The surface our binder covers on this peptidase C39-like protein from Burkholderiaceae is made mostly of loops, with aromatic rings and acidic side chains lying side by side.

Here is the target: MPAIPTTVTMTGAGFVPAFRRVQQSGDFDCSFAVIAMICGTTLEAVRNVAIERFRHPVHGPYWITGDFIARLLAHYGYDTGMYEEPASVSEIPDLAFALVDYDDQTNLGRHVLFHRARASHDESVVISYVIDPAYWVGPQDYVRTSLPEIQWFLEVYAKRGA

And here is the starting design, a 94-residue minibinder: SEEEPEEIIEKLLEDFQEAFDEFMEELEDMKAGGSSPEELKKLLLKYLEELKKRFNEFREEFAKELDDDLDEVIDSYYLAFLFRFKQRYKYIIR

Predicted complex (target, then binder):
């Protein structure tokens, strides 16, 4: 039964994210990487489900819709909300796909994982962070509490009665 | 034409990748050299125009081979590369 983590473990200089980062393999599959992080699986496993079960194209170019994200997450026992525009970080739910780097000219953006959690030893300490699947970012930027501008989010939650 | 759609796409991607590699090398050199934000932005705009020029020349070269399906595919790659240039620029200047 899938569960949404609510805590992170603090370390000397930082914290251990509740999800293991999965790197995207190309320019079109950041959403698959974020799904893999949430579901505790690999990019390859998510791609295989997308291709074999849902007839997703093997090669790009492709654009992964929120509806397709929802179908993939449902395979793993999760549901989503609808895309919403946050007025502030506080409006973003504790687990979400965060659309960042939105570009008006191309009408394209990319997804990172957003998570809000509490320190396991002190629940008054709240950490909001992103995990970035981009293959072009350096290790210092894989996990960030200095949040990017988030243009849209898609909430993720466990299915009721799961 | 004698060329397969996959070969046409590969030629486009190789051409775009060449432009992107040149952009990244120059951008990184200028950033390391202390170029101003205005100079770095001007470099981006120069290469976005170069990409557009390369795409227009490509479409002209392969006009006879471009049916609706292939045209849609190469348009998608052009948009993806425009986005790629902007993302990498944004990351470098952060």
């Amino acid at each position: 039964m899938p569960a949404i983590p609510t805590t992170v473990t603090m370390t000397g200089a930082g914290f251990v994210p509740a999800f293991r980062r999965v790197q995207q393999s190309g320019d079109f599959d950041c959403s698959f990487a974020v799904i893999a992080m949430i579901c505790g699986t690999t990019l390859e496993a998510v791609r295989n489900v997308a291709i074999e079960r849902f007839r997703h194209p093997v090669h790009g170019p492709y654009w992964i819709t929120g509806d397709f994200i929802a179908r993939l997450l449902a395979h793993y026992g999760y549901d989503t909300g609808m895309y919403e525009e946050p007025a502030s970080v506080s409006e973003i739910p504790d687990l979400a796909f965060a659309l960042v780097d939105y570009d008006d000219q191309t009408n394209l953006g990319r997804h990172v994982l957003f998570h809000r959690a509490r320190a396991s030893h002190d629940e008054s300490v709240v950490i909001s962070y992103v995990i970035d699947p981009a293959y072009w970012v350096g290790p210092q930027d894989y996990v960030r509490t200095s949040l990017p501008e988030i243009q849209w989010f898609l909430e993720v939650y466990a299915k009721r009665g799961a | 034409s004698e060329e397969e759609p996959e070969e046409i796409i590969e030629k486009l991607l190789e051409d775009f990748q060449e432009a992107f590699d040149e952009f990244m090398e120059e951008l990184e050199d200028m950033k390391a050299g202390g170029s101003s934000p205005e100079e770095l932005k001007k470099l981006l705009l120069k290469y976005l125009e170069e990409l557009k020029k390369r795409f227009n020349e490509f479409r002209e070269e392969f006009a006879k081979e471009l049916d609706d399906d292939l045209d849609e595919v190469i348009d998608s790659y052009y948009l993806a590369f425009l986005f790629r240039f902007k993302q990498r620029y944004k990351y470098i200047i952060r």

The binder lays its third helix across these loops, from the target's Pro61 and Phe28, past Asp27 and Asp103, to Trp136 and Asp141. Every structure and outcome we will see is predicted, and none is measured. Each trial makes substitutions in the best binder so far, the working design.

## Trial 1: Positions 77 and 83

We begin with Y77I/F83L. The binder's Tyr77 rests on the target's Phe28 and Pro61 and hydrogen-bonds to the Gly60 backbone, while Phe83 lies against Asp101, Asp103, Leu108 and Gly109. The variant ranks lower. Ile77 keeps only Pro61, and Leu83 reaches Trp63 but leaves Asp101 and Gly109. The smaller side chains may cover too little surface.

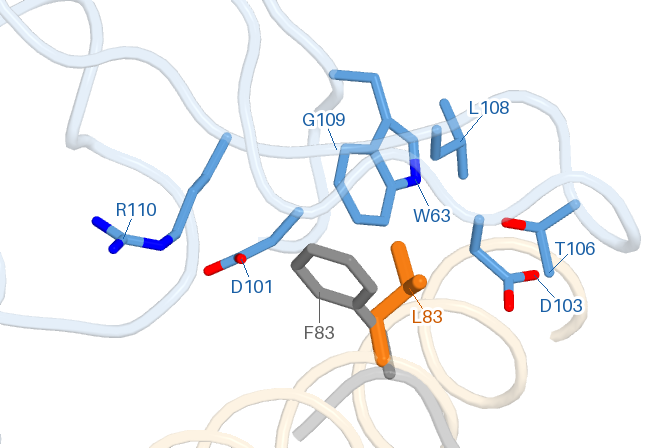
F83L near the target's Trp63, Asp103 and Leu108, with the old side chain gray, the new one orange and target residues blue. In every panel, a dashed line is a polar contact in that particular model; the text counts only contacts that most of the models share.

## Trial 2: Along the third helix

Y77M/F83D/K90I/Y91M takes those same rings, plus Lys90, which pairs with the target's Asp101, and Tyr91, which lies on Trp136 and Val137 and hydrogen-bonds to Asp141 and the Gly138 backbone. The calculation strongly disfavors it. No reliable pose emerges, so we can only infer that losing the rings and placing an aspartate beside the target's aspartates is costly.

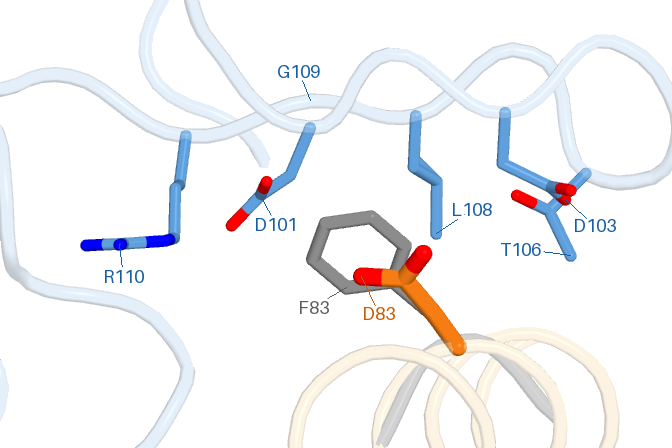
F83D, overlaid on the working design's pose, near the target's Asp101, Asp103 and Leu108.

## Trial 3: Exchanging rings and arginines

In Y77R/F83Y/R88Y/Y91W, the new position is Arg88, which forms a salt bridge with the target's Asp27, hydrogen-bonds to Tyr135 and touches Trp136. This is a much poorer predicted binder. Tyr83 gains hydrogen bonds to the target backbone, and Trp91 stays on Trp136. But Arg77 only grazes its loop, the hold on Pro61 goes, and Tyr88 keeps just Trp136. Those losses probably outweigh the gains.

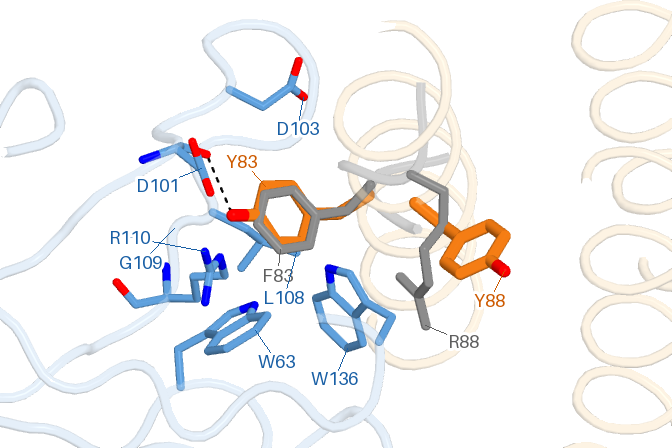
F83Y and R88Y near the target's Asp101, Arg110 and Trp136.

## Trial 4: The arginine pair

R84K/R88E changes both binder arginines that pair with the target's Asp27. By the model, binding becomes less likely. Lys84 preserves its salt bridge, and Glu88 still meets Tyr135 and Trp136, but it brings a negative charge close to Asp27. Repulsion is the likely explanation.

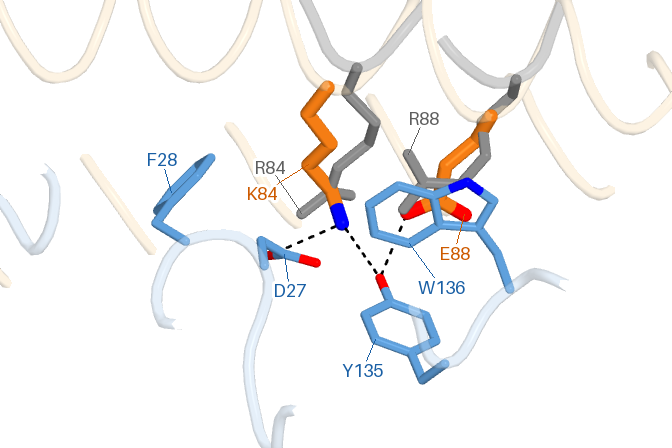
R84K and R88E near the target's Asp27, Phe28 and Tyr135.

## Trial 5: Two tryptophans

V73W/Y91W replaces Val73, which touches the target's Pro61, and Tyr91 at the Trp136 end. The ranking is essentially unchanged, and we keep the working design. Trp73 merely brushes the target. Trp91 lacks the tyrosine's hydrogen bonds but still covers Trp136, Val137 and Asp141, which suggests that a broad ring matters more here than a hydroxyl.

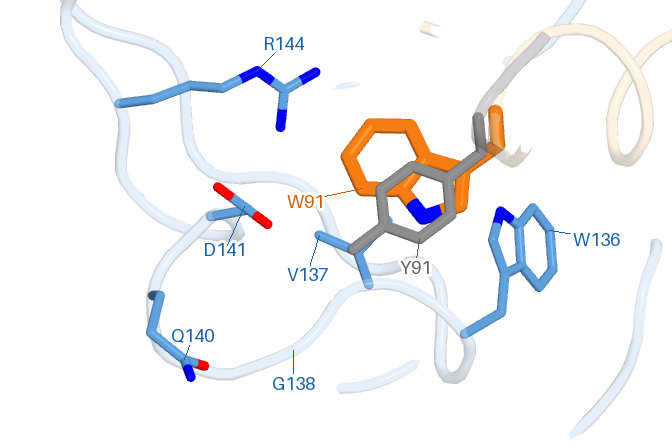
Y91W near the target's Trp136, Val137 and Asp141.

## Trial 6: Positions 79 and 88

L79M/R88E alters Leu79, which leans on the target's Thr106, and Arg88, the partner of Asp27. The variant ranks far lower. Met79 still meets Thr106, but Glu88 retains only Trp136, and Val73 and Ser76 leave Pro61. Glutamate again looks ill suited, although the contacts do not clearly explain the steeper drop.

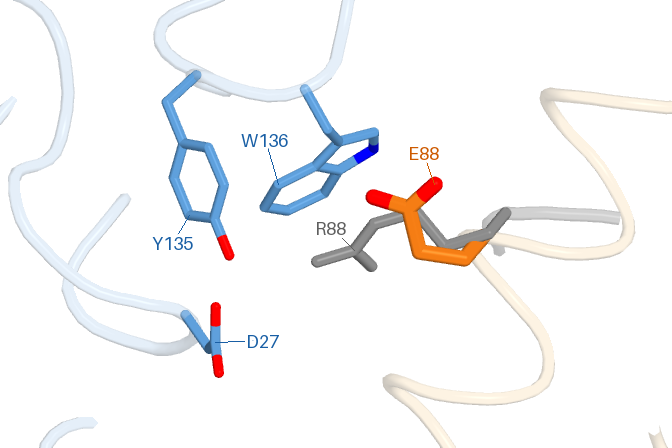
R88E near the target's Asp27, Tyr135 and Trp136.

## Trial 7: Mid-helix and chain end

F83A/R94H replaces the ring beside the target's Leu108 and Gly109, and the terminal arginine that pairs with Asp141. The calculation disfavors the pair. Ala83 reaches only Leu108, and His94 finds no lasting partner. Either the lost packing or the lost salt bridge could be responsible.

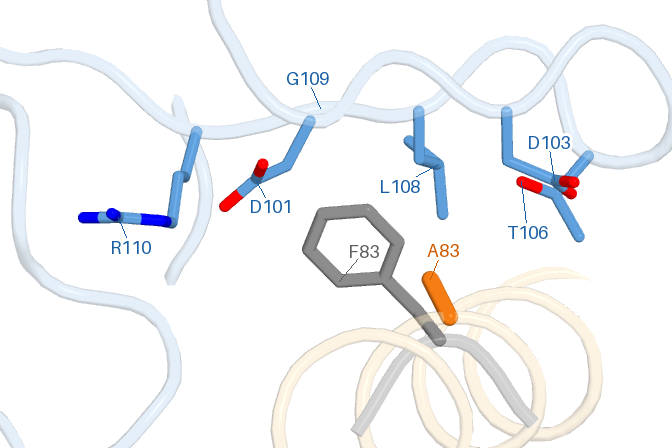
F83A near the target's Asp101, Asp103 and Leu108.

## Trial 8: Around position 80

Next comes V73A/L79F/A80Q/R88Y. The binder's Val73 touches Pro61, Leu79 touches Thr106, Ala80 sits on Phe28, and Arg88 pairs with Asp27. The result is much less likely to bind, by the model. Phe79 keeps Thr106 and Gln80 adds Leu108, but Ala73 falls out of contact and Tyr88 holds only Trp136. As in trial 3, the losses at Pro61 and Asp27 are plausible causes.

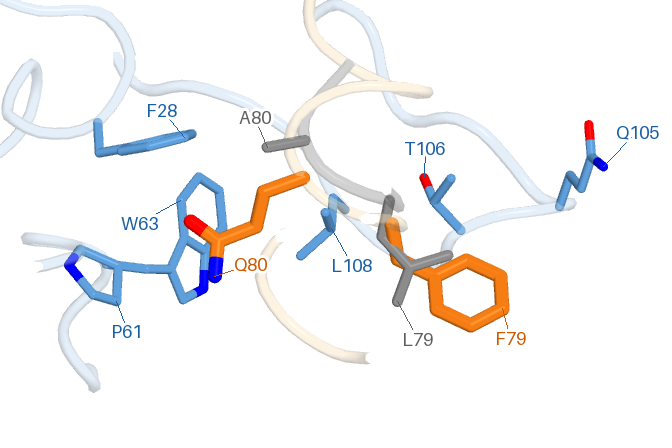
A80Q and L79F near the target's Phe28, Thr106 and Leu108.

## Trial 9: The binder's tail

Y91R/R94V changes the tyrosine on the target's Trp136 and Val137 and the arginine beside it, both partners of Asp141. We get a far poorer predicted binder. Arg91 touches only Trp136, and Val94 makes no stable contact. With neither holding Asp141, this end of the helix probably loses its anchor.

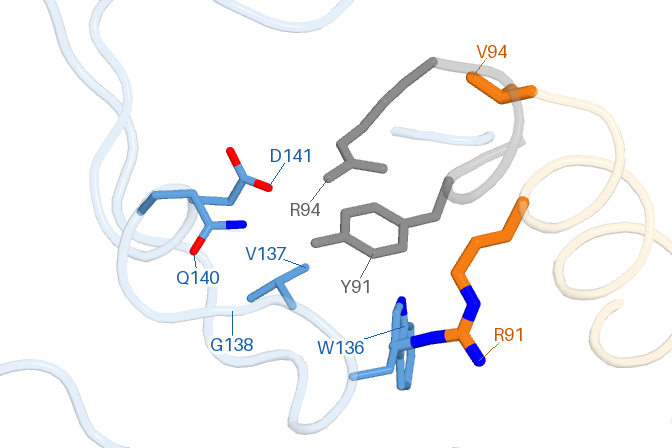
Y91R and R94V near the target's Trp136, Val137 and Asp141.

## Trial 10: The middle turns

Y77L/A80M/F83Y/R88H replaces Tyr77 and Ala80 over the target's Phe28, Phe83 beside Leu108, and Arg88 beside Asp27. The calculation favors it, and it becomes the working design.

Leu77 keeps Pro61, and Met80 spans Phe28 and Pro61, perhaps making up for the departed tyrosine. Tyr83 adds hydrogen bonds to the backbone of Asp101 and Arg110. His88 hydrogen-bonds to Asp27 while lying against Tyr135 and Trp136, so it offers both a polar group and a ring. No single substitution can claim the gain, and F83Y also appears in the much lower-ranked trial 3.

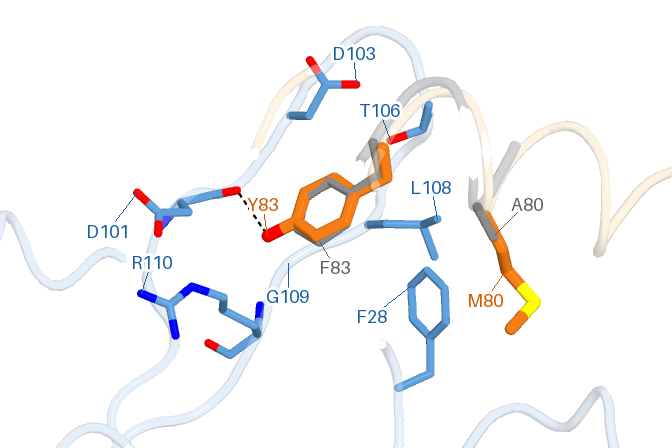
F83Y and A80M near the target's Phe28, Asp101 and Arg110.

## Trial 11: Positions 76 and 87

In S76M/Q87V, Ser76 by now has no regular target contact, and Gln87 lies against the target's Asp101. The variant ranks higher, and both substitutions are carried forward. Met76 makes no lasting contact either, while Val87 touches both Asp101 and Trp136. A compact nonpolar side chain plausibly suits that tryptophan, though valine is not tested alone.

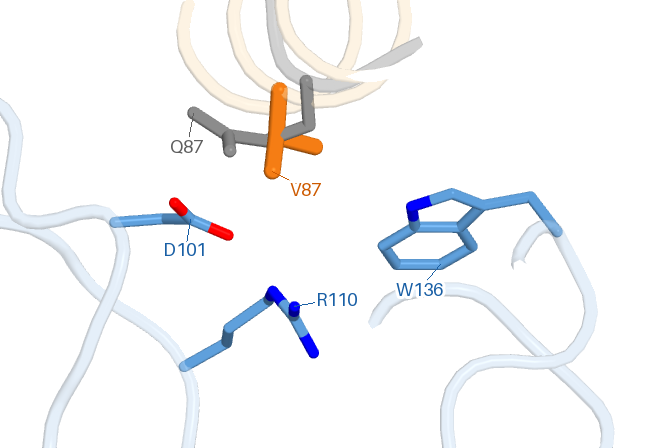
Q87V near the target's Asp101, Arg110 and Trp136.

## Trial 12: From position 80 to the tail

M80Q/R84Y/Y91L/R94W replaces Met80, which covers the target's Phe28, Pro61 and Tyr62, along with Arg84 at Asp27, and Tyr91 and Arg94 at Asp141. It is heavily disfavored by the calculation, and the pose shifts. Gln80 and Tyr84 find backbone hydrogen bonds, but Leu91 keeps only Trp136 and Trp94 has no consistent partner. The new bonds apparently cannot replace the lost salt bridges and packing.

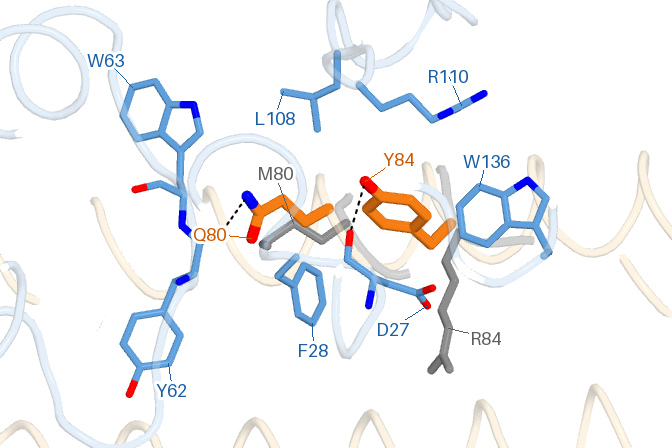
M80Q and R84Y near the target's Asp27, Phe28 and Tyr62.

## Trial 13: Rearranging charge

R84L/K86R/H88T/Y91E changes Arg84 and His88, which hold the target's Asp27, Lys86, which meets Asp103 and Gln105, and Tyr91 on Trp136. The model makes binding far less likely. Arg86 keeps the Asp103 salt bridge, but Leu84 and Thr88 make no polar bond to Asp27. Glu91 pairs with Arg110 yet sits near Asp101, so repulsion may add to the cost.

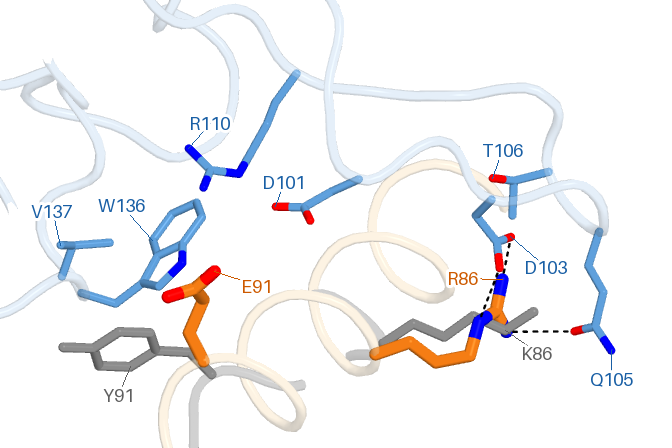
Y91E and K86R near the target's Asp101, Asp103 and Arg110.

## Trial 14: Positions 59 and 74

R59L/I74L involves the binder's second and third helices, at residues with no sustained target contact. The ranking holds about level, and the working design stays. Neither leucine engages the target, which probably explains the indifference.

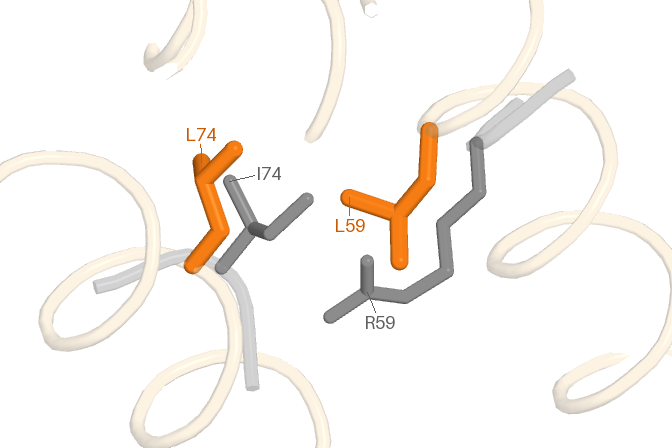
R59L and I74L, with no target residue near enough to draw.

## Trial 15: Positions 18 and 54

E18G/R54K changes residues in the first and second helices, again off the interface. The variant is about as good a predicted binder, and is not adopted. The new residues also stay clear of the target. The binder's Leu13 loses its touch on Pro61, seemingly at little cost.

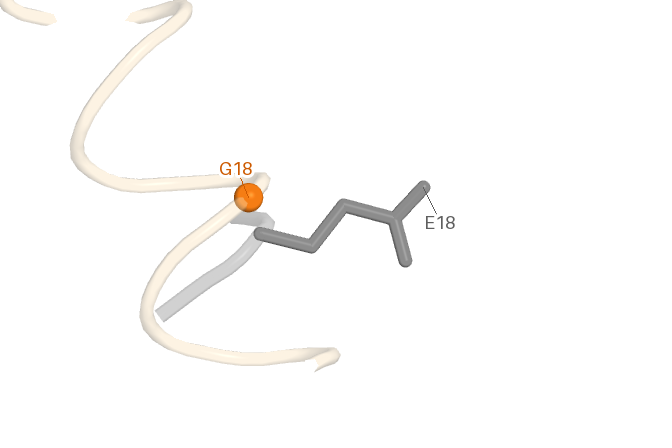
E18G, with no target residue near enough to draw.

## Trial 16: Positions 79, 86, 91 and 94

L79M/K86Q/Y91V/R94T replaces Leu79 on the target's Thr106, Lys86 at Asp103, and Tyr91 and Arg94 at Asp141. It ranks much lower. Met79 keeps Thr106, but Gln86 only skims its loop, Val91 holds just Trp136, and Thr94 is out of contact. Lys90 also loses Asp101. The likely problem is losing so much charge pairing together with the ring.

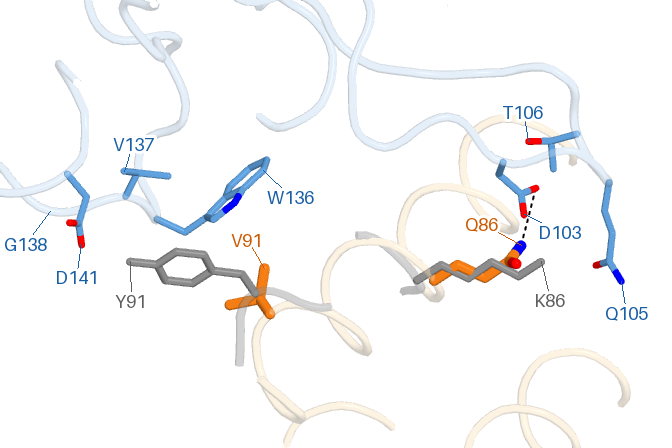
Y91V and K86Q near the target's Asp103, Trp136 and Asp141.

## What this target asks of a binder

The best design comes from trial 11. It carries S76M/Y77L/A80M/F83Y/Q87V/R88H and ranks above the start, with a confidently predicted interface.

Here is its sequence: SEEEPEEIIEKLLEDFQEAFDEFMEELEDMKAGGSSPEELKKLLLKYLEELKKRFNEFREEFAKELDDDLDEVIDMLYLMFLYRFKVHYKYIIR

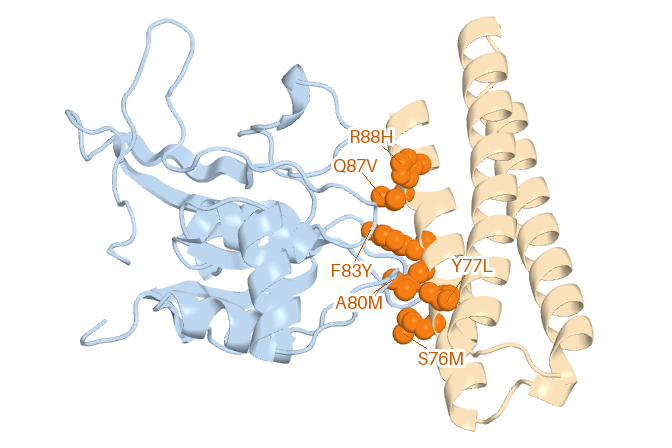
The final complex, with the target pale blue, the binder pale orange and side chains that differ from the start as orange spheres.

Most of our evidence comes from combined substitutions, but the predictions favor a consistent pattern along the third helix. They favor nonpolar cover for the target's Phe28 and Pro61, here from Leu77 and Met80, and a compact Val87 against Trp136. They favor large rings at binder positions 83 and 91: Tyr83 reaches the backbone of Asp101 and Arg110, and Tyr91 covers Trp136 and Val137, where tryptophan can be tolerated.

Around that packing, the favored designs give the target's aspartates partners: Arg84 and His88 for Asp27, Lys86 for Asp103, Lys90 for Asp101, and Arg94 for Asp141. The predictions argue against acidic residues at 83, 88 or 91, tyrosine at 88, giving up the ring at 83 or 91, and stripping positive charges from this face.